The surface that this antibody Fv covers on its target, a DUF3572 family protein from Hyphomicrobiales, is a largely hydrophobic patch on neighbouring helices, edged by charged residues and accompanied by an acidic C-terminal tail.

Target sequence: MLKRRPEMPPAEAIGAKALSFLAGDMERLGRFLALSGLEPRTIRDAARDTSFLPAVLDYVLGDERLLFEFVEAEGLPPEAVSRARRELAPEQSSDD

Starting design: VH: QVQLVQSGAEVKKPGASVKVSCKASGYTFNSRTMHWVRQAPGQGLEWMGRILPFISGTKYAPRLQDRVTMTRDTSTSTVYMELSSLRSEDTAVYYCARGTPFGNYRTGPFAYWGQGTTVTVSS VL: DVVMTQSPLSLPVTLGQPASISCKSSQSDLDEYGYTDPNWFQQRPGQSPRRLIYKVSNLSSGVPDRFSGSGSGTDFTLKISRVEAEDVGVYYCMQSDPLLYTFGQGTRLEIK

This is the structural model for those sequences.
């Protein structure tokens, strides 16, 4: 049972935690690499791009099962990830 | 407002290459995938592949992977599709279409399409 | 490889009457997460495709509510409750697996 208003990590830290969560399991990492087209050897260069952590959070947000597993593992409220995503790179449009 | 504007029509000979551009505006270029879909005359739609612009991450349809290359220029918010070793059956209208945020299954792809670029391959 | 099969391939309809287009997937799950959520597109003569429905039943912005989508498993349907003249065109279903996108063959809708 989570507290109603836990102290929230900075958005960048939530992004880094999401990346570590993906990297900590072979199936999760394999799927992330397959969908992104990244190779393990290019991840460091990709991580220097300011769009990288927002993309990692978009990936997690786009998969309800993955999102629930991540927030459960980190003890975060469900809305923390979407809030972190918005803080890192506010979207110009919400059309879809 | 989201717009995808493609380069003009091309006429090519068999064996040549073609490079079609798609300039995106009205959204954060790196935030979503970009896809290419083609349509031969009188035929249906065929997905060719997609690019994830922030890292140039690509996935191509298996039938085309040996001949298609997708690239981007983030400074101009433009995606390119190059098809090499052209054949007459590559005659088609080529569309770009904006995909979902990277890896996102919850939103739907292809809400926005370019106007299409006609490529004609003839001897 | 996943195949998306549409029927009918040609659909003549009287104005004001309903229309129904079927799309069947050769597989019910396309990856370990089990998604087979097709999208539906309309292509009017001489135009780019336009998305109507995403993820089975979600109506895209600006699409009239006479269009609806339904289905589950391998069987999906696009319905038009009352066909209007502007509905002439070709309709495509597409599976939504982000690793591999596959369109159906298309259904050409015409007014009788």
């Amino acid at each position: 049972m989570l507290k109603r208003r836990p102290e929230m990590p900075p958005a960048e830290a939530i992004g880094a935690k999401a990346l570590s969560f993906l990297a900590g399991d072979m199936e999760r990492l394999g799927r992330f690499l397959a969908l992104s087209g990244l190779e393990p050897r290019t991840i460091r260069d990709a991580a220097r791009d300011t769009s990288f952590l927002p993309a990692v959070l978009d990936y997690v947000l786009g998969d309800e099962r993955l999102l629930f597993e991540f927030v459960e593992a980190e003890g975060l409220p469900p809305e923390a990830v979407s809030r972190a995503r918005r803080e890192l790179a506010p979207e110009q449009s919400s059309d879809d | 407002q989201v717009q995808l504007v493609q380069s003009g029509a091309e006429v090519k000979k068999p064996g040549a290459s073609v490079k079609v551009s798609c300039k995106a505006s009205g959204y954060t270029f790196n935030s979503r995938t970009m896809h290419w879909v083609r349509q031969a005359p009188g035929q249906g739609l065929e997905w060719m592949g997609r690019i994830l612009p922030f890292i140039s991450g690509t996935k191509y349809a298996p039938r085309l992977q040996d001949r298609v290359t997708m690239t981007r220029d983030t400074s101009t918010s433009t995606v390119y599709m190059e098809l090499s070793s052209l054949r007459s059956e590559d005659t088609a209208v080529y569309y770009c279409a904006r995909g979902t945020p990277f890896g996102n299954y919850r939103t739907g792809p292809f809400a926005y399409w370019g106007q299409g670029t006609t490529v004609t391959v003839s001897s | 490889d996943v195949v998306m099969t549409q029927s009918p391939l040609s659909l003549p309809v009287t104005l004001g009457q309903p229309a129904s287009i079927s799309c069947k997937s050769s597989q019910s799950d396309l990856d370990e997460y089990g998604y087979t959520d097709p999208n539906w597109f309309q292509q009017r003569p001489g135009q780019s495709p336009r998305r109507l429905i995403y993820k089975v039943s979600n109506l895209s912005s600006g699409v009239p509510d006479r269009f609806s989508g339904s289905g589950s498993g391998t069987d999906f349907t696009l319905k038009i409750s009352r066909v209007e003249a502007e509905d002439v065109g070709v309709y495509y279903c597409m599976q939504s697996d982000p690793l591999l996108y596959t369109f159906g063959q298309g259904t050409r809708l015409e007014i009788k």

All structures and effects on binding described here are computed predictions, not measurements. Numbering runs sequentially along each chain.

At the start, heavy-chain Phe54 and Ile55 of CDR-H2 and Phe102 of CDR-H3 lie on the hydrophobic patch. Light-chain Tyr33 rests against target Arg31, and light-chain Leu99 against target Ala34 and Leu35. Heavy-chain Arg32 and Arg98 form salt bridges with the tail.

Trial 1 puts glycine in place of heavy-chain Phe54, which lies against target Ser51, Phe52 and Ala55, and asparagine in place of heavy-chain Gly108, which grazes target Asp96. The predicted verdict on this variant is beneficial, and both edits are carried forward. Gly54 only brushes the target, but Asn108 hydrogen-bonds to the target Asp96 backbone. Heavy-chain Thr28 and Ser31 gain hydrogen bonds to the tail, and heavy-chain Ile55 reaches target Ala55. Losing the ring may let the loops settle differently, though neither edit is isolated.

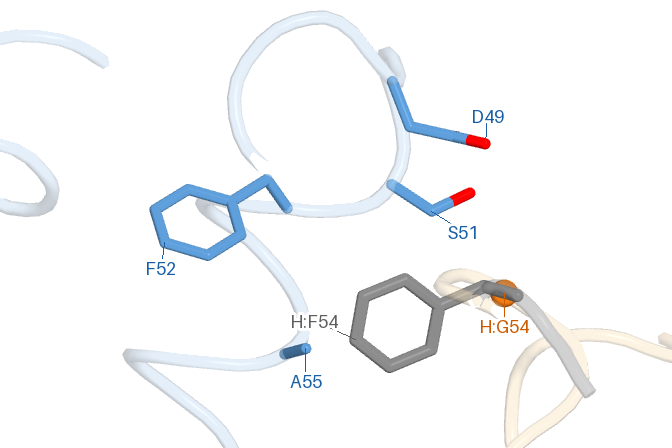
Glycine (orange) in place of heavy-chain Phe54 (gray), with target Asp49, Ser51, Phe52 and Ala55 in blue. These views use one predicted model apiece and draw its polar contacts as dashes; the text goes by what most predictions agree on, which may be fewer bonds.

Trial 2 puts arginine in place of both heavy-chain Phe102 and Tyr105, and aspartate in place of light-chain Tyr33. Phe102 sits among target Phe32, Leu35, Ser36, Ala55 and Tyr59, while the tyrosines touch target Gly62 and Arg31, respectively. Predicted outcome: a large loss of affinity against the best design so far. No reliable pose emerges, but burying a charge in the hydrophobic patch is a plausible cost.

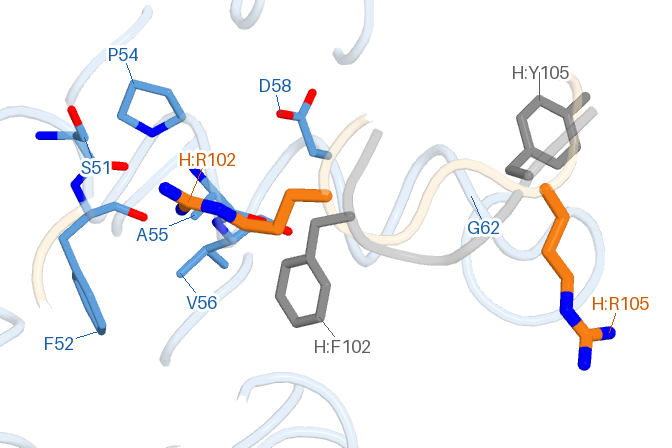
Arginines in place of heavy-chain Phe102 and Tyr105, overlaid on the earlier pose near target Ala55, Asp58 and Gly62.

Trial 3 tries proline in place of heavy-chain Thr58, tyrosine in place of heavy-chain Phe102 and asparagine in place of light-chain Tyr33. Thr58 skims target Ser36 and Gly37, and the two rings meet the patch and target Arg31. Given these edits, the binder is expected to bind far worse. Its placement is uncertain, so the loss cannot be traced to particular contacts.

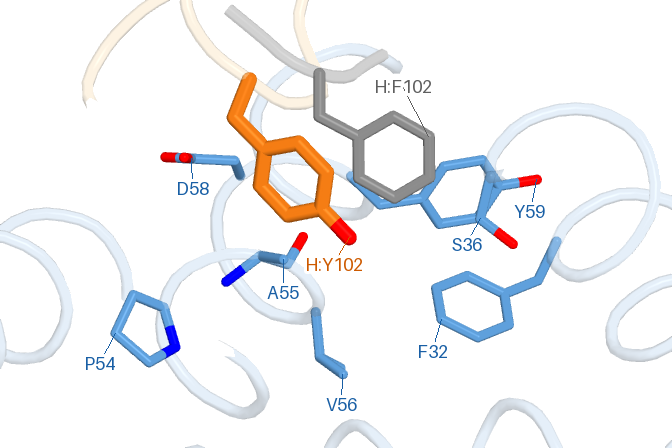
Tyrosine in place of heavy-chain Phe102, overlaid on the earlier pose near target Phe32, Ala55 and Tyr59.

Trial 4 puts glutamine in place of heavy-chain Gly54, which brushes target Asp49 and Ser51, and asparagine in place of heavy-chain Thr58, beside target Ser36 and Gly37. As a result, predicted affinity is lost. The pose is unresolved, though CDR-H2 may need the small size or flexibility of glycine.

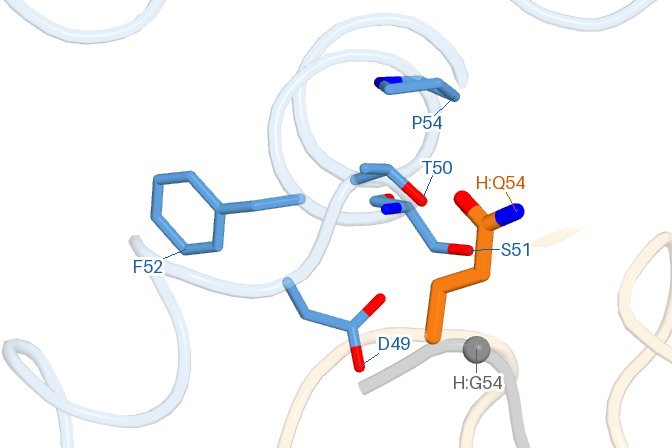
Glutamine in place of heavy-chain Gly54, overlaid on the earlier pose near target Asp49, Ser51 and Phe52.

Trial 5 puts methionine in place of heavy-chain Arg50, which hydrogen-bonds to the target Leu35 backbone, and arginine in place of heavy-chain Ala111, which grazes target Asp96. The pair weakens modelled binding. There is no dependable pose, but methionine's side chain cannot donate that hydrogen bond, which may contribute.

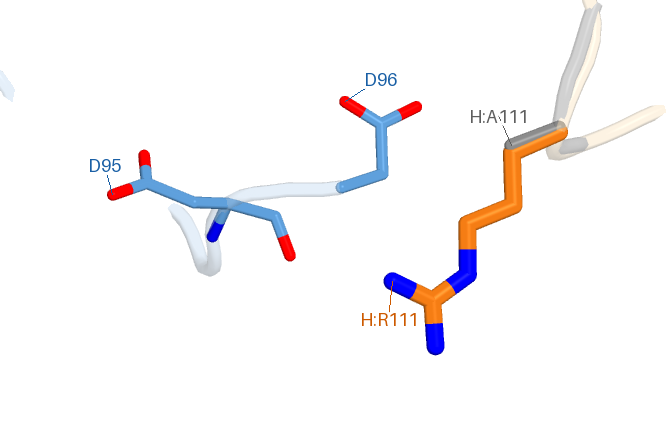
Arginine in place of heavy-chain Ala111, overlaid on the earlier pose near target Asp95 and Asp96.

Trial 6 has proline in place of heavy-chain Arg50, the partner of target Leu35, and phenylalanine in place of heavy-chain Ile55, which contacts target Leu38, Phe52 and Ala55. These edits are predicted to render the binder far less potent at binding. New contacts cannot be assigned. Proline could distort its strand, and the ring could crowd the patch.

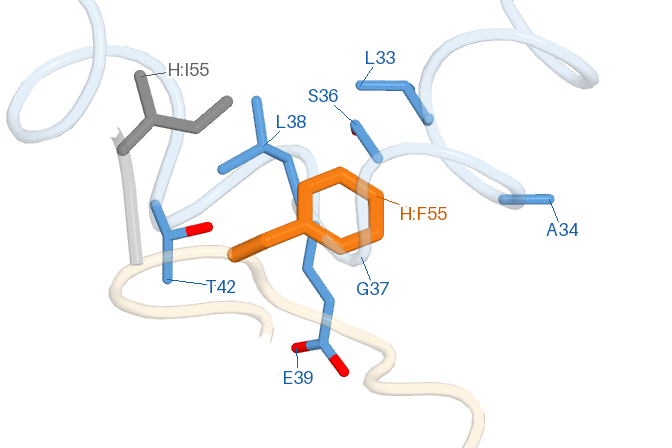
Phenylalanine in place of heavy-chain Ile55, overlaid on the earlier pose near target Ser36, Gly37 and Leu38.

Trial 7 combines histidine in place of heavy-chain Thr28, tyrosine in place of heavy-chain Phe102 and aspartate in place of light-chain Tyr33. Thr28 touches target Glu91 and hydrogen-bonds to the target Gln92 backbone, while the rings meet the patch and target Arg31. The computed verdict is strongly detrimental. The pose is doubtful, perhaps because separate parts of the interface are disturbed at once.

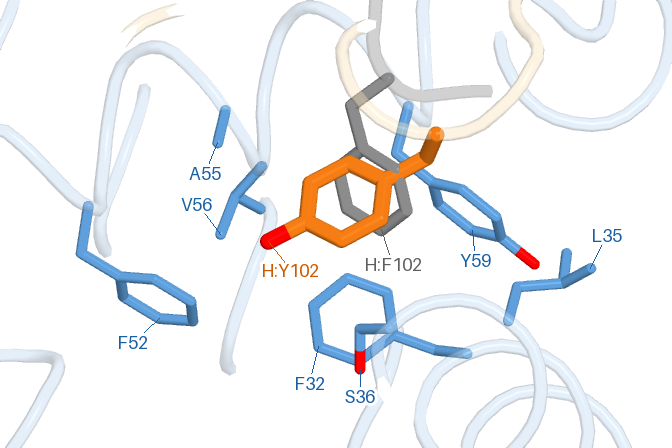
Tyrosine in place of heavy-chain Phe102, with target Phe32, Leu35 and Tyr59.

Trial 8 puts lysine in place of heavy-chain Tyr27, which grazes target Ser93, and tryptophan in place of heavy-chain Phe102 on the patch. Predicted outcome: loss of affinity. The binder cannot be placed with confidence, and the larger ring may simply fit poorly.

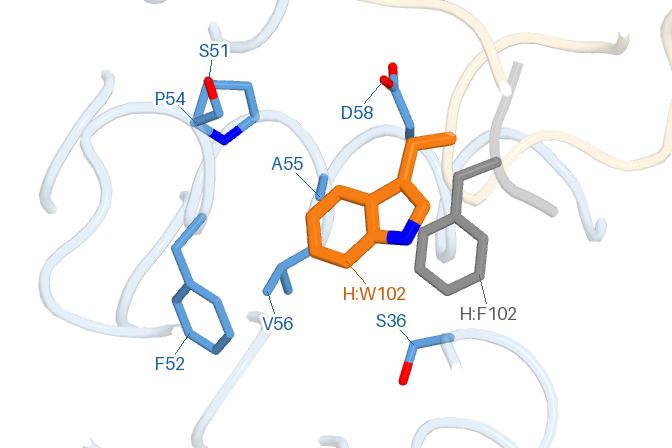
Tryptophan in place of heavy-chain Phe102, overlaid on the earlier pose near target Phe52, Ala55 and Asp58.

Trial 9 puts asparagine in place of heavy-chain Leu52, which skims target Ala55, and glutamine in place of heavy-chain Phe102 on the patch. With these edits the binder is expected to bind better, and both are carried forward. Asn52 brushes target Ser36, while Gln102 lies against target Ala55 and hydrogen-bonds to target Asp58. Heavy-chain Tyr105 now reaches target Leu35, heavy-chain Asn104 meets target Gly62, and heavy-chain Thr58 forms a backbone hydrogen bond with target Gly37, although heavy-chain Ser31 loses its bond to the tail. A neutral amide may suit the patch's polar rim while leaving room for Tyr105.

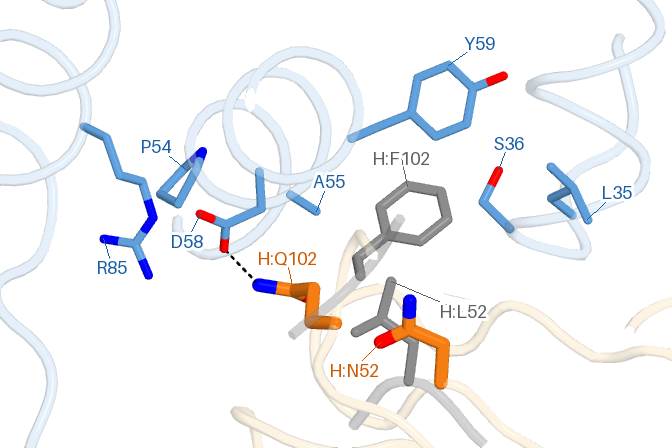
Glutamine in place of heavy-chain Phe102 and asparagine in place of heavy-chain Leu52, with target Ser36, Ala55 and Asp58.

Trial 10 edits the heavy chain with histidine in place of Thr28, lysine in place of Ile55 and alanine in place of Asn104. The first grazes target Gln92, the second contacts target Leu38, Phe52 and Ala55, and the third rests on target Gly62. As a result, much predicted affinity is lost. No trustworthy pose remains, and a charge on the hydrophobic patch is one likely cause.

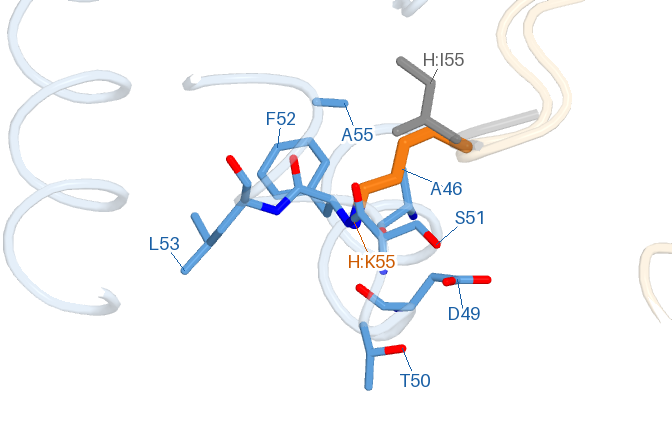
Lysine in place of heavy-chain Ile55, overlaid on the earlier pose near target Asp49, Phe52 and Ala55.

Trial 11 puts lysine in place of heavy-chain Ser31, which has no consistent contact, and asparagine in place of heavy-chain Gly103, which skims target Asp58, Tyr59 and Gly62. The pair greatly weakens predicted binding. Lys31 brushes target Asp58 and Arg85, and Asn103 hydrogen-bonds to the target Tyr59 backbone. However, the pose shifts, and heavy-chain Arg50 and light-chain Leu99 lose their hold on target Leu35. A side chain at heavy-chain position 103 may push the binder out of place.

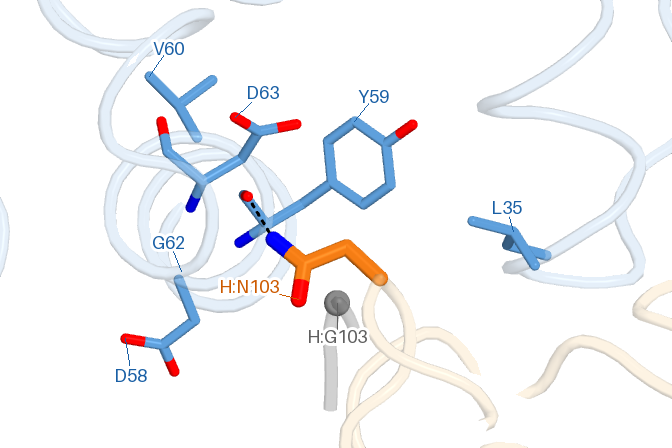
Asparagine in place of heavy-chain Gly103 near target Tyr59 and Gly62, with the old binder overlaid on the new pose.

Trial 12 has tyrosine in place of heavy-chain Arg32, arginine in place of heavy-chain Gln102 and asparagine in place of light-chain Leu99. Arg32 grazes target Asp95 and Asp96, Gln102 bonds to target Asp58, and Leu99 covers target Ala34 and Leu35. In the prediction, these edits render the binder far less potent at binding. The pose is unclear, though giving up both a hydrogen bond and hydrophobic cover could be responsible.

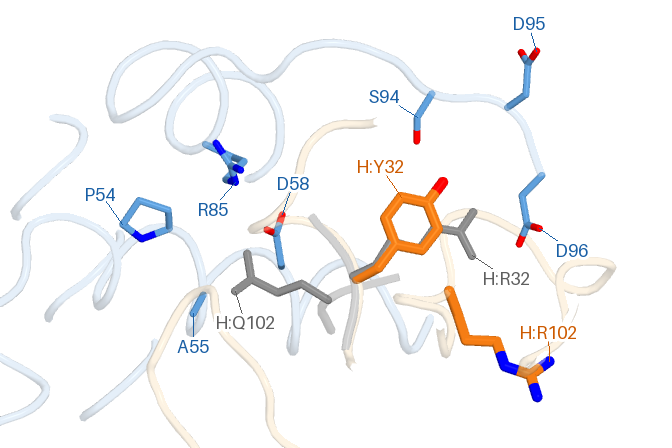
Arginine in place of heavy-chain Gln102 and tyrosine in place of heavy-chain Arg32, overlaid on the earlier pose near target Asp58 and Asp95.

Trial 13 puts leucine in place of heavy-chain Ile55, on target Leu38, Phe52 and Ala55, and arginine in place of heavy-chain Tyr105, on target Leu35, Ser36 and Tyr59. The predicted verdict is detrimental. Leu55 trades target Leu38 for Phe32, Arg105 keeps only target Leu35, and the backbone bond to target Gly37 disappears. New hydrogen bonds from heavy-chain Arg50 and Asn52 apparently fail to offset the lost aromatic cover.

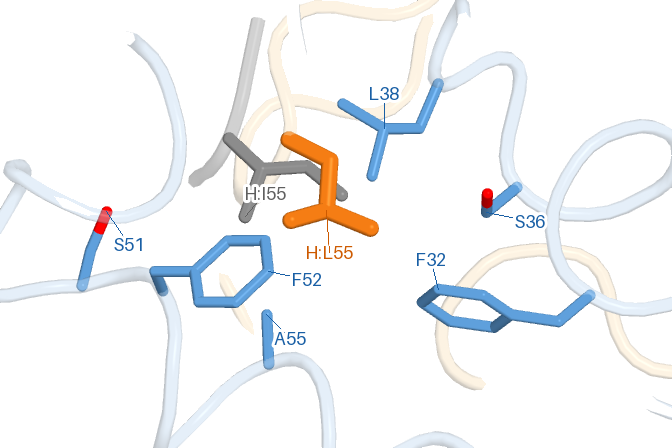
Leucine in place of heavy-chain Ile55, with target Phe32, Phe52 and Ala55.

Trial 14 pairs lysine in place of heavy-chain Ser31, which lacks a steady partner, with leucine in place of heavy-chain Ile55 on the patch. Predicted outcome: loss of affinity. Leu55 keeps the isoleucine's contacts, while Lys31 touches target Glu91 but sits close to target Arg85. Repulsion between the positive charges may contribute.

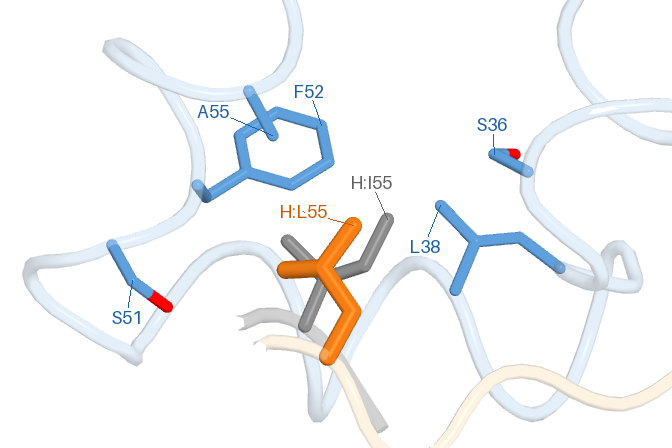
Leucine in place of heavy-chain Ile55, with target Leu38, Phe52 and Ala55.

Trial 15 puts arginine in place of heavy-chain Gln102, on target Ala55 and Asp58, and serine in place of light-chain Glu32, which grazes target Arg31. Given these edits, the binder is expected to bind worse. Arg102 scarcely reaches target Asp58, Ser32 finds no steady partner, and heavy-chain Ile55 and Thr58 lose contacts with target Phe52 and Gly37. Despite its complementary charge, arginine may be too long here.

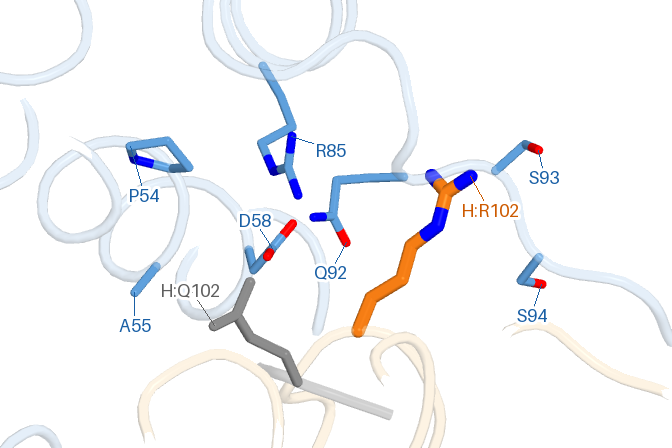
Arginine in place of heavy-chain Gln102, with target Ala55, Asp58 and Arg85.

Trial 16 puts lysine in place of heavy-chain Ser31 and threonine in place of light-chain Leu100, where neither old residue steadily touches the target. As a result, modelled affinity is lost. Lys31 forms a salt bridge with target Glu91 and Thr100 stays off the target, but light-chain Leu99 loses target Leu35. Leu100 may help hold its neighbour in position.

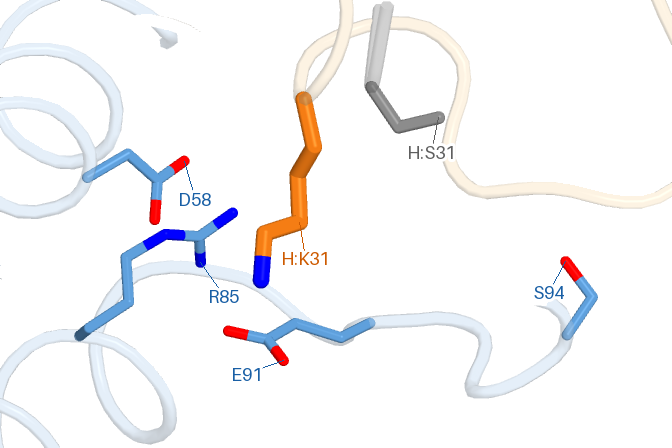
Lysine in place of heavy-chain Ser31, with target Asp58, Arg85 and Glu91.

Trial 17 edits the heavy chain with lysine in place of Ser31, tyrosine in place of Arg32 and leucine in place of Ile55. Ser31 has no steady partner, Arg32 skims the tail, and Ile55 contacts target Leu38, Phe52 and Ala55. The combination strengthens predicted binding and becomes the best design so far. Lys31 forms salt bridges with target Glu91 and Asp95, Tyr32 lies against target Asp95, and Leu55 spreads over target Phe32, Ser36, Phe52, Ala55 and Val56. Only Tyr32 separates this variant from trial 14, so it makes the difference in this setting, perhaps because removing a neighbouring positive charge lets the lysine engage the tail.

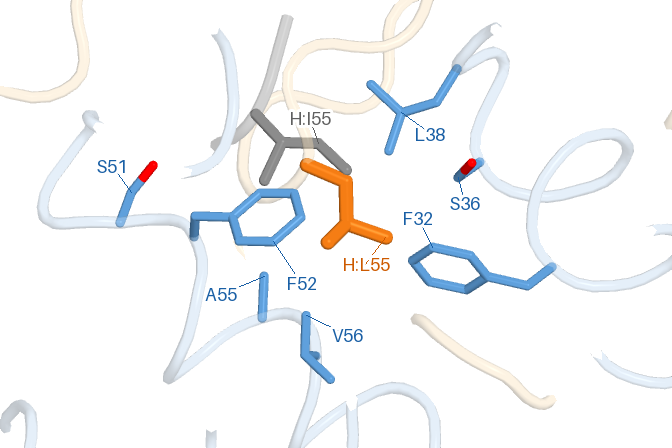
Leucine in place of heavy-chain Ile55, with target Phe32, Ser36, Phe52, Ala55 and Val56.

Trial 18 puts threonine in place of heavy-chain Pro53, phenylalanine in place of heavy-chain Asn104 and aspartate in place of light-chain Tyr33. Pro53 grazes target Ser51, Asn104 rests on target Gly62, and Tyr33 covers target Arg31, Ala34 and Leu35. The edits are predicted to render the binder far less potent at binding. No clear pose results, but aspartate is probably a poor substitute for a ring on this partly hydrophobic surface.

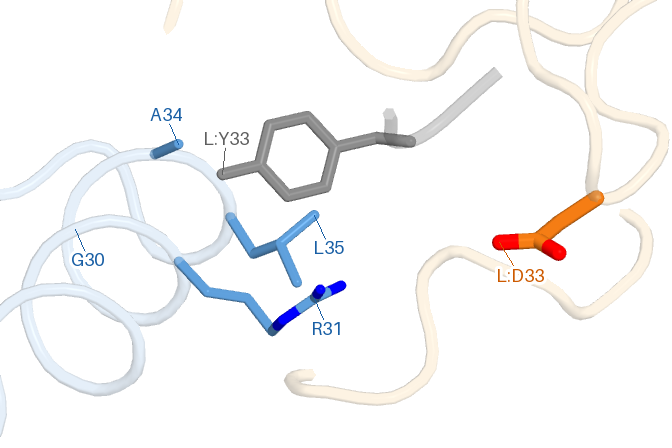
Aspartate in place of light-chain Tyr33, overlaid on the earlier pose near target Arg31, Ala34 and Leu35.

The best design overall comes from trial 17 and carries heavy-chain Lys31, Tyr32, Asn52, Gly54, Leu55, Gln102 and Asn108. It is predicted to bind far better than the starting design, with moderate confidence in the modelled interface.

Final design: VH: QVQLVQSGAEVKKPGASVKVSCKASGYTFNKYTMHWVRQAPGQGLEWMGRINPGLSGTKYAPRLQDRVTMTRDTSTSTVYMELSSLRSEDTAVYYCARGTPQGNYRTNPFAYWGQGTTVTVSS VL: DVVMTQSPLSLPVTLGQPASISCKSSQSDLDEYGYTDPNWFQQRPGQSPRRLIYKVSNLSSGVPDRFSGSGSGTDFTLKISRVEAEDVGVYYCMQSDPLLYTFGQGTRLEIK

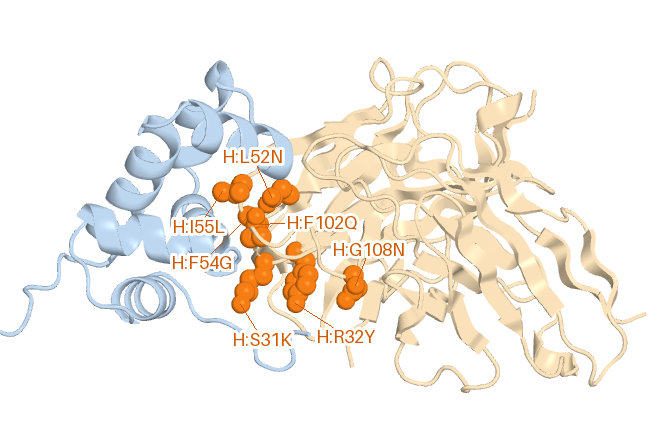
The final complex, with the target pale blue, the binder pale orange and side chains that differ from the start as orange spheres.

On this target's hydrophobic patch, the predictions favor an aliphatic side chain at heavy-chain position 55 beside glycine at 54. They also favor surrounding target Leu35 with heavy-chain Tyr105 and light-chain Tyr33 and Leu99, while heavy-chain Arg50 hydrogen-bonds to its backbone. At the rim, they favor neutral glutamine at heavy-chain position 102, followed by glycine and asparagine. For the acidic tail, they favor heavy-chain Thr28 as a hydrogen-bond partner and Lys31 together with Tyr32.

The predictions disfavor variants with arginine or a larger ring at heavy-chain position 102, a positive charge at heavy-chain 55 or 105, or a replacement for heavy-chain Arg50, heavy-chain Gly103 or light-chain Tyr33, although each of these is tried only alongside other edits. A new salt bridge or hydrogen bond appears to be a poor trade when light-chain Leu99 comes away from target Leu35.